The target was Immunity protein 50 of a polymorphic toxin system from Flavobacterium.

Target sequence: MNIKFERIKRAEFKNKQNSIVLFEKTSDDNFGEIQWNGCVFQFGWRGDFILPVVKEIDLMRFGLGVDFNFVIVDIVKKEIIYKIELDDYFINFIVKGNVIYIASELKVIQLEIDNFEILNEFYLPEIFDDFVITNDSIIASCIDNQTINLSNF

Starting minibinder sequence: MIADLEISVKKLDADLEVIGERFGLSDRETLRLRRAVLIEADANPGAESFIVPYETPAGQRLRVLVERNS

A model of the two together, with the target as the first chain:
């Protein structure tokens, strides 16, 4: 079963039986719902032009990045098991091997997937654009096409 | 050509979304503009309004009038 994320209206937020609210603030204007393996999670966020990113980490965990936060959710425990507050807006993350690469505007954090140790932090020369995965490396590209090598295989 | 724009700090992200659509900015390029606005706001804490001259990565030149309380 693939993890699904959908934007929902305020009227639908907290209006579904057996859903789990991960987080919200009174100032949130946007709401989302995550469905995976029979579990339903909901959350709020404020940003209007950067969408949340939701991806599977493994069979029982997913990552969620939005606004200035990245969290890991365990669907068996039905709770956030890790949270990090970022220095600037979350943009994207990827999982490769036992490492989660978390990109914000000017930084990439390497997080060990099981013990949540920060293995490294890379400072970017310009706003993060995307991850580039080649046969033997993981690279961060910036919006001005500069690149930073994050990992070699 | 320089484009003149207005942003309210009270509606910063909503106004930035409109500007991003108008000028074809990606969400990353819009974040870059947001960062420029916030830097200038912090540099001028007593100003009710201020102007942020800005150049996009594609070379578009913007003059952004920022108002704190509108």
């Amino acid at each position: 079963m693939n993890i699904k994320f959908e934007r929902i209206k305020r009227a639908e937020f907290k209006n579904k039986q057996n859903s789990i609210v991960l987080f919200e603030k009174t100032s949130d204007d946007n709401f989302g719902e995550i469905q995976w393996n029979g579990c339903v999670f909901q959350f709020g966020w404020r940003g209007d032009f950067i969408l949340p990113v939701v991806k599977e980490i493994d069979l029982m965990r997913f990552g969620l990045g939005v606004d200035f936060n990245f969290v890991i959710v365990d669907i068996v425990k039905k709770e956030i098991i890790y949270k990090i507050e970022l220095d600037d807006y979350f943009i994207n993350f990827i999982v490769k091997g036992n490492v989660i690469y978390i990109a914000s505007e000017l930084k990439v954090i390497q997080l060990e997937i099981d013990n949540f140790e920060i293995l490294n932090e890379f400072y970017l020369p310009e706003i993060f654009d995307d991850f580039v995965i080649t046969n033997d490396s993981i690279i961060a590209s910036c919006i001005d096409n500069q690149t930073i090598n994050l990992s070699n295989f | 050509m320089i484009a003149d724009l207005e942003i309210s700090v009270k509606k910063l992200d909503a106004d930035l979304e409109v500007i991003g659509e108008r000028f074809g900015l990606s969400d990353r390029e819009t974040l870059r503009l947001r960062r420029a606005v916030l830097i200038e706001a912090d540099a001028n804490p007593g100003a009710e309004s201020f102007i942020v001259p800005y150049e996009t990565p594609a070379g578009q030149r913007l003059r952004v009038l920022v108002e704190r309380n509108s």

All structures and binding effects were computed with a model, not measured.

## Candidate 1: Thr30 to Val

Changing Thr30 to Val, in the binder's second helix, did essentially nothing to predicted binding. Either side chain rested against target Phe49, suggesting that the threonine hydroxyl mattered little, although binder Glu17 and Leu31 lost contact with that ring. The starting sequence remained the working design.

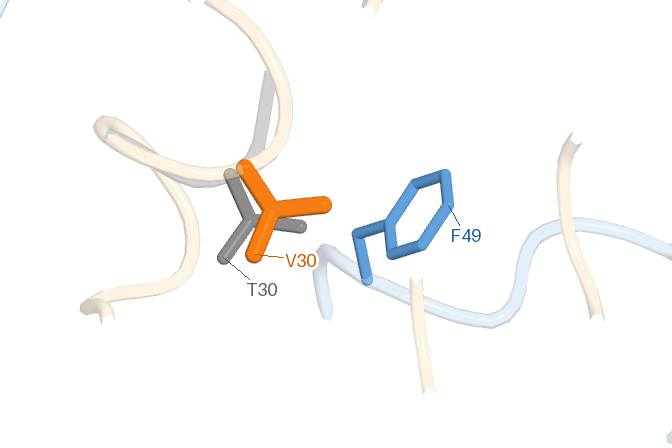
Thr30 to Val beside target Phe49, with the old side chain in gray, the new one in orange and the target in blue. The close-ups each come from a single predicted structure, whose polar contacts are dashed; a bond that most other predictions lack is treated as absent in the text.

## Candidate 2: Glu17 to Ala

In a word, the prediction for Glu17 to Ala, in the first helix, was better. Glutamate had touched target Asp48 and Phe49, placing its negative charge near that of Asp48. Alanine kept these contacts and probably relieved the repulsion. The change was carried forward.

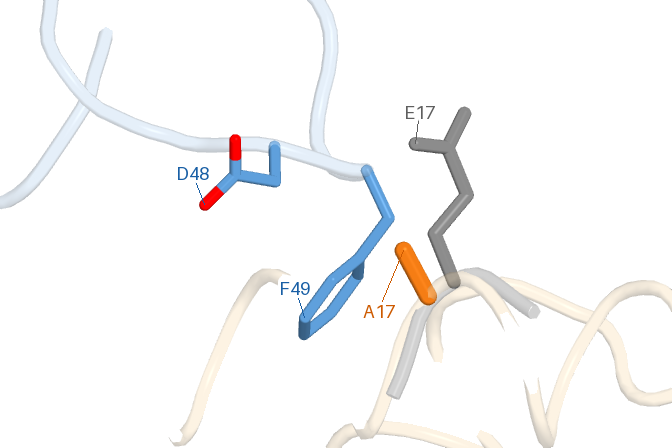
Glu17 to Ala, with target Asp48 and Phe49.

## Candidate 3: Arg32 to Ala

Once Arg32 was changed to Ala in the second helix, predicted affinity was about the same. Arginine had formed a salt bridge with target Glu126 and lain against Ile127 and Ile143, whereas alanine only grazed the isoleucines. The bridge apparently offered little net benefit. The working design kept Arg32.

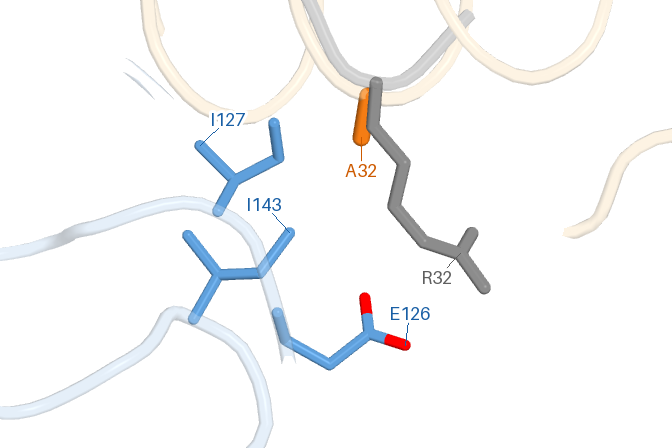
Arg32 to Ala, with target Glu126, Ile127 and Ile143.

## Candidate 4: Arg28 to Asn

In the modelled complex, Arg28 to Asn greatly reduced affinity and was not retained. From the second helix, arginine had contacted target Ile91, Ile127 and Ile143, paired with the charge of Asp129 and hydrogen-bonded to its backbone. Asparagine touched Ile91 and bonded to the backbone of Phe128 and Asp129, which seemed a poor substitute for arginine's charge and reach. Binder Asp13 also lost its hydrogen bond to target Tyr89.

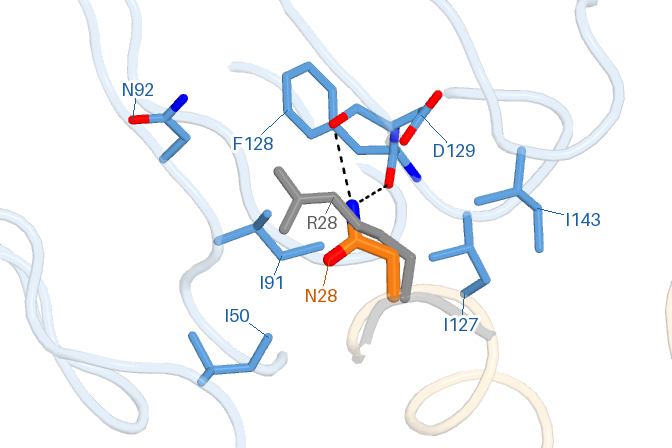
Arg28 to Asn, with target Ile91, Ile127, Phe128, Asp129 and Ile143.

## Candidate 5: Asp13 to Arg

For Asp13 to Arg, in the first helix, computed affinity was far lower than for the working design. Aspartate had sat against target Asp48 and Phe49 and hydrogen-bonded to Tyr89. A positive charge might have seemed suited to Asp48, but the candidate could not be placed reliably on the target, so its contacts offered no explanation. Asp13 stayed.

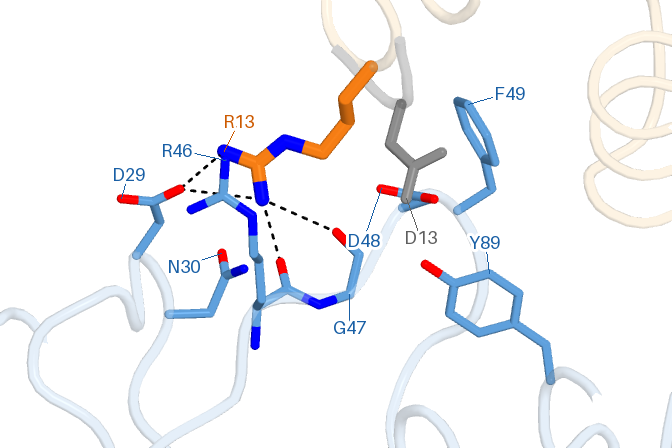
Asp13 to Arg, with target Asp29, Arg46, Asp48, Phe49 and Tyr89.

## Candidate 6: Arg28 to Val

With Arg28 to Val, the binder was predicted to fall far short of the working design. Valine still touched target Ile91 and Ile143 but no longer reached Ile127 or Asp129. Elsewhere, target Tyr89 lost its hydrogen bond with binder Asp13 and its contact with binder Arg34. A short hydrophobic side chain apparently could not replace arginine, which was kept.

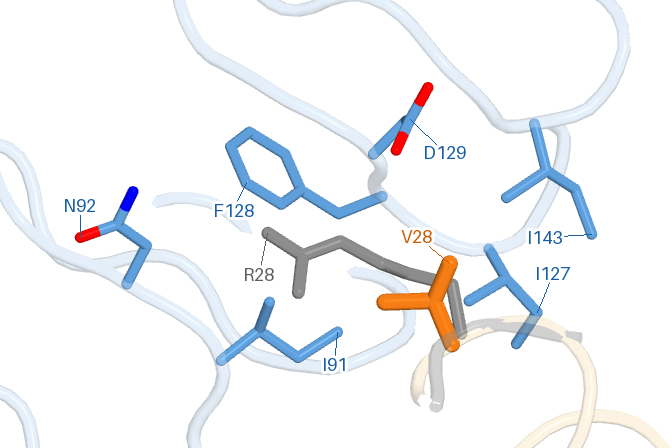
Arg28 to Val, with target Ile91, Ile127, Asp129 and Ile143.

## Candidate 7: Ala14 to Lys

Changing Ala14 to Lys, in the first helix, improved predicted binding. Alanine had offered only a backbone hydrogen bond to target Asp48, while lysine formed salt bridges with target Asp29 and Asp48. Its long, positively charged side chain probably complemented this acidic patch. Lys14 joined Ala17 in the working design.

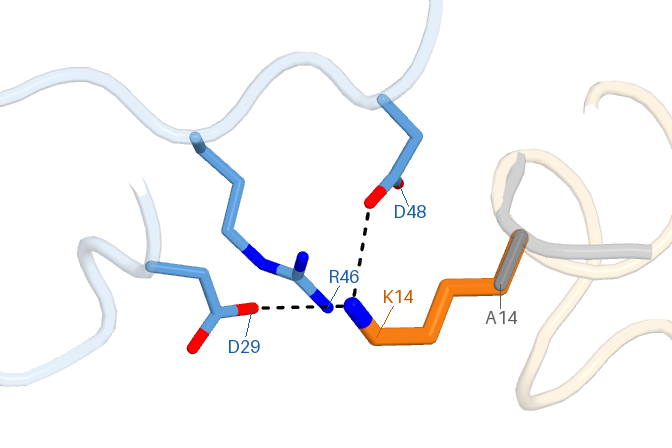
Ala14 to Lys, with target Asp29, Arg46 and Asp48.

## Candidate 8: Asp13 to Arg alongside Lys14

The computed verdict on Asp13 to Arg, now with Lys14 present, was far worse, and the change was dropped. It removed the aspartate that hydrogen-bonded to target Tyr89, and again no dependable arrangement of the complex emerged. The neighboring lysine had not made arginine acceptable here.

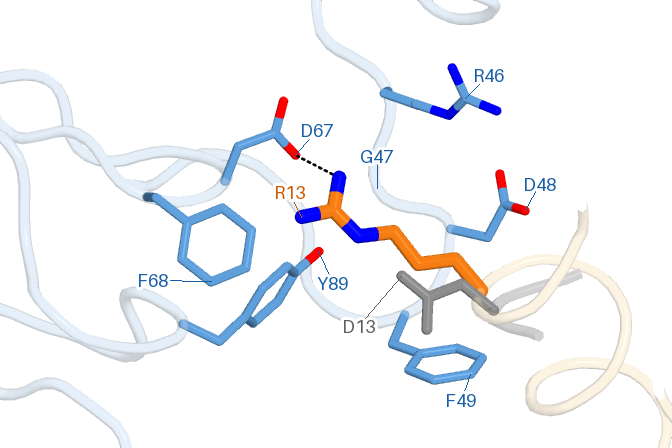
Asp13 to Arg, with target Arg46, Asp48, Phe49, Asp67, Phe68 and Tyr89.

## Candidate 9: Leu31 to Phe

Once Leu31 was changed to Phe in the second helix, expected affinity was much lower. Leucine had nestled among target Phe49, Ile50, Tyr89, Ile91 and Glu105. A larger, rigid ring may not have fitted this mostly hydrophobic site, though the candidate's placement was too uncertain to confirm that. Leu31 was retained.

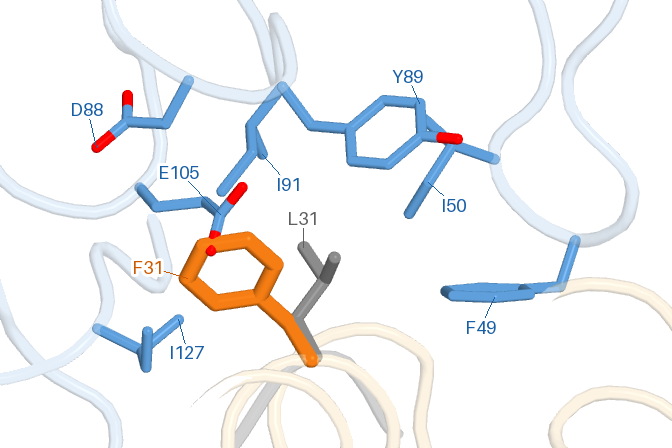
Leu31 to Phe, overlaid on the earlier design's pose, with target Phe49, Ile50, Tyr89, Ile91 and Glu105.

## Candidate 10: Ala17 to Ile

In the modelled complex, Ala17 to Ile was an affinity-reducing change and was set aside. Isoleucine touched target Asp48 as well as Phe49, and binder Leu16 and Arg34 gained contact with Phe49. However, binder Lys14 lost its salt bridge to target Asp29, while binder Asp13 and Leu31 no longer packed against target Asp48 and Ile91, respectively. The added bulk may have shifted the binder away from more useful interactions.

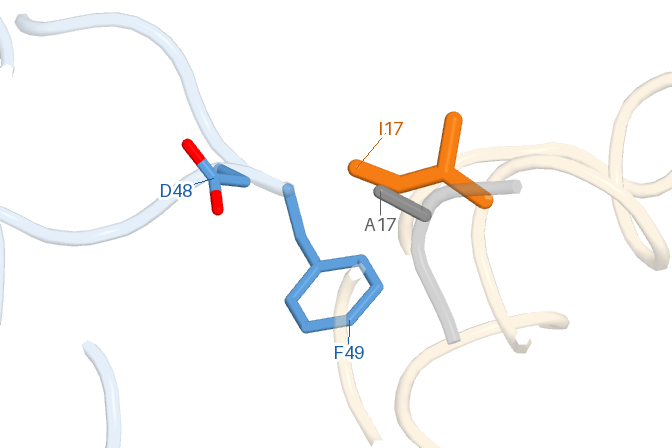
Ala17 to Ile, with target Asp48 and Phe49.

## Candidate 11: Asp13 to Glu

For Asp13 to Glu, predicted affinity was lower than for the working design. Glutamate kept the hydrogen bond to target Tyr89 and gained a salt bridge with Arg46; it stayed near the negative charge of Asp48 but no longer packed against that residue. These contacts did not readily explain the decline. The shorter aspartate was kept.

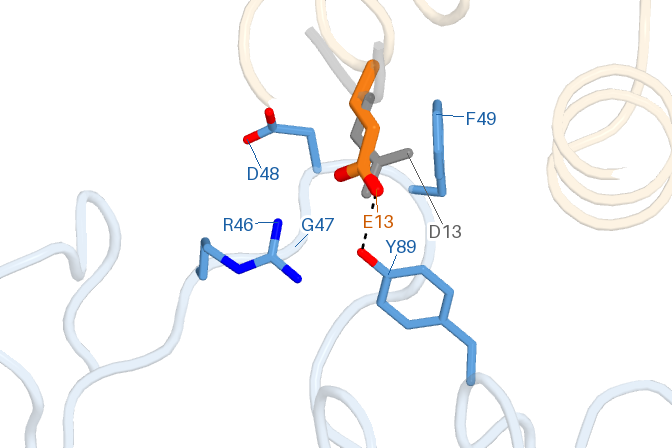
Asp13 to Glu, with target Arg46, Asp48, Phe49 and Tyr89.

## Candidate 12: Arg35 to Ala

With Arg35 to Ala, in the second helix, the binder underperformed the working design in the predictions. Arginine had formed salt bridges with target Asp88 and Glu105 and leaned on Leu106, whereas alanine made no lasting contact. The lost charge pairing was the likely cause, and Arg35 stayed.

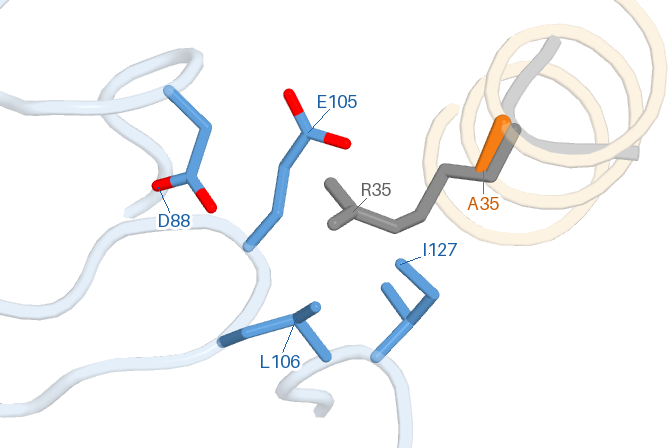
Arg35 to Ala, with target Asp88, Glu105, Leu106 and Ile127.

## Candidate 13: Arg35 to Tyr

Changing Arg35 to Tyr sharply reduced predicted binding. Tyrosine preserved the contact with target Leu106 but not the salt bridges to Asp88 and Glu105. Together with the alanine result, this suggested that the site needed positive charge and that neutral bulk was no substitute. The change was not adopted.

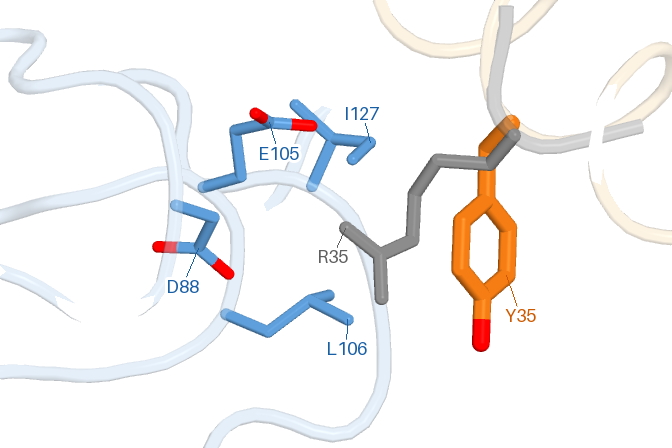
Arg35 to Tyr, with target Asp88, Glu105, Leu106 and Ile127.

## Candidate 14: Arg28 to Tyr

Put briefly, the prediction for Arg28 to Tyr was far worse. The model gave no trustworthy structure from which to read new contacts. Like asparagine and valine, however, tyrosine lacked the charge to pair with target Asp129, a plausible common cause. The working design kept Arg28.

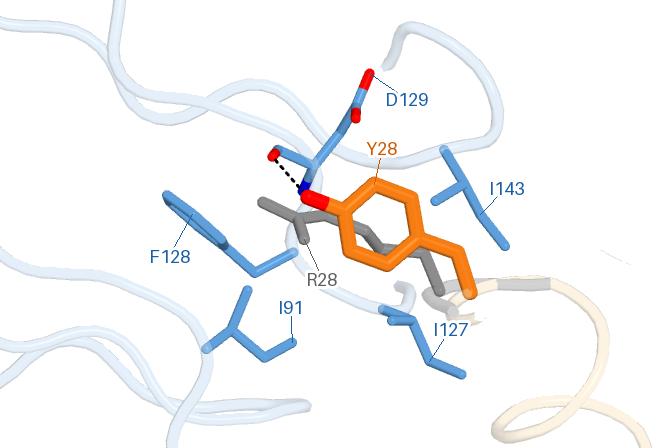
Arg28 to Tyr, with target Ile91, Ile127, Phe128, Asp129 and Ile143.

## Candidate 15: Glu29 to His

Once Glu29 was changed to His in the second helix, predicted affinity was higher. Glutamate had made no persistent contact, while histidine settled against target Ile143. The gain could have come from this packing, from removing a negative charge near a largely acidic surface, or from both. His29 entered the working design.

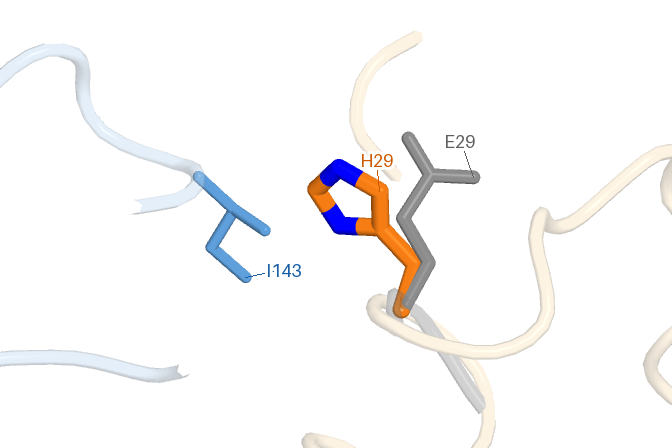
Glu29 to His, with target Ile143.

## Candidate 16: Glu21 to Arg

In the modelled complex, Glu21 to Arg was roughly neutral for affinity and was not carried forward. Neither residue at this first-helix position engaged the target consistently, suggesting that added positive charge did little without a partner in reach.

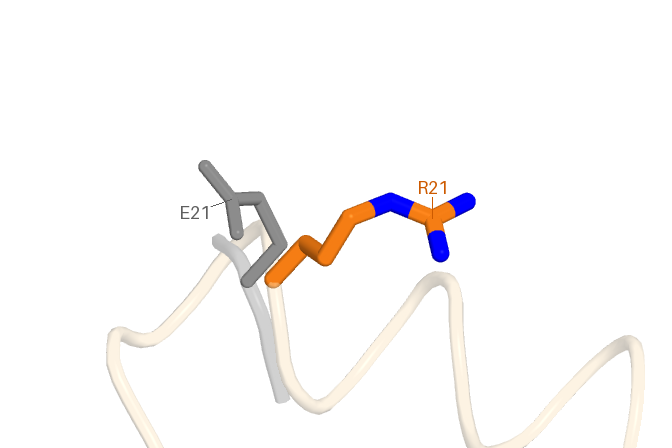
Glu21 to Arg, with no target residue close enough to be drawn.

## Candidate 17: Val9 to Tyr

For Val9 to Tyr, in a binder loop, computed affinity was similar to that of the working design. Neither side chain made sustained contact with the target, which probably explained the indifference to size. Val9 was kept.

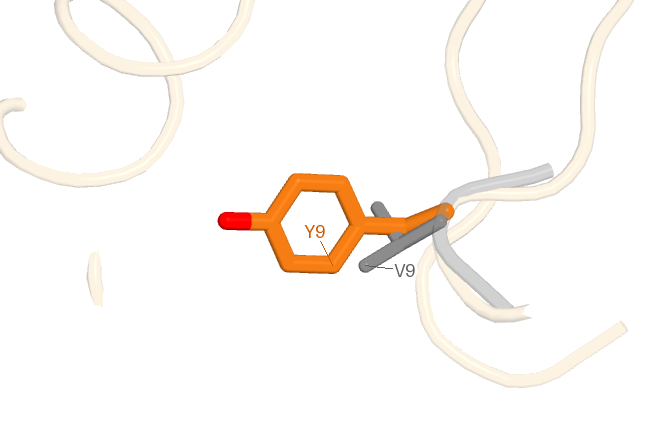
Val9 to Tyr, with no target residue near enough to show.

## The resulting design

The best design was candidate 15, which combined Ala14 to Lys, Glu17 to Ala and Glu29 to His. It was predicted to bind far better than the starting design, and its interface was modelled with confidence.

Final sequence: MIADLEISVKKLDKDLAVIGERFGLSDRHTLRLRRAVLIEADANPGAESFIVPYETPAGQRLRVLVERNS

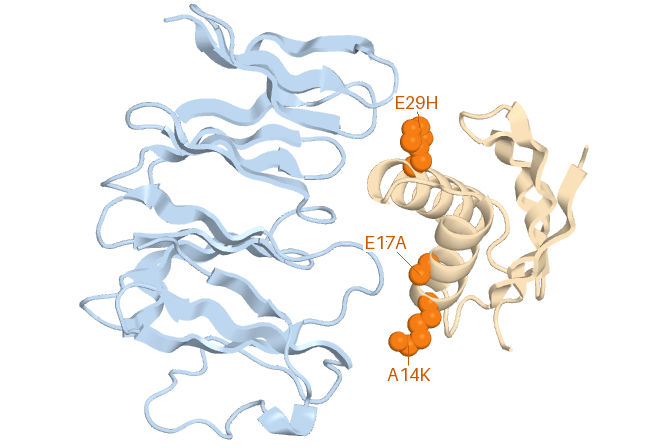
The whole final complex, with the target in pale blue, the binder in pale orange and the side chains that differ from the start as orange spheres.

## What the predictions favored

The predictions favored a binder that met the target's acidic residues with long, positive side chains around a hydrophobic center. On the second helix, Arg28 paired with target Asp129, Arg35 paired with target Asp88 and Glu105, and Leu31 occupied the site lined by target Phe49, Ile50, Tyr89 and Ile91. Histidine was preferred to glutamate at position 29, beside target Ile143. On the first helix, the preferred residues were aspartate at 13 for the hydrogen bond to target Tyr89, lysine at 14 for target Asp29 and Asp48, and a small, uncharged alanine at 17.

The predictions argued against replacing binder Arg28 or Arg35 with neutral residues, enlarging Leu31 to Phe, lengthening Asp13 or reversing its charge, and placing an acidic or bulky residue at 17. Binder positions 9, 21, 30 and 32 each tolerated the one change tried there, without a predicted gain.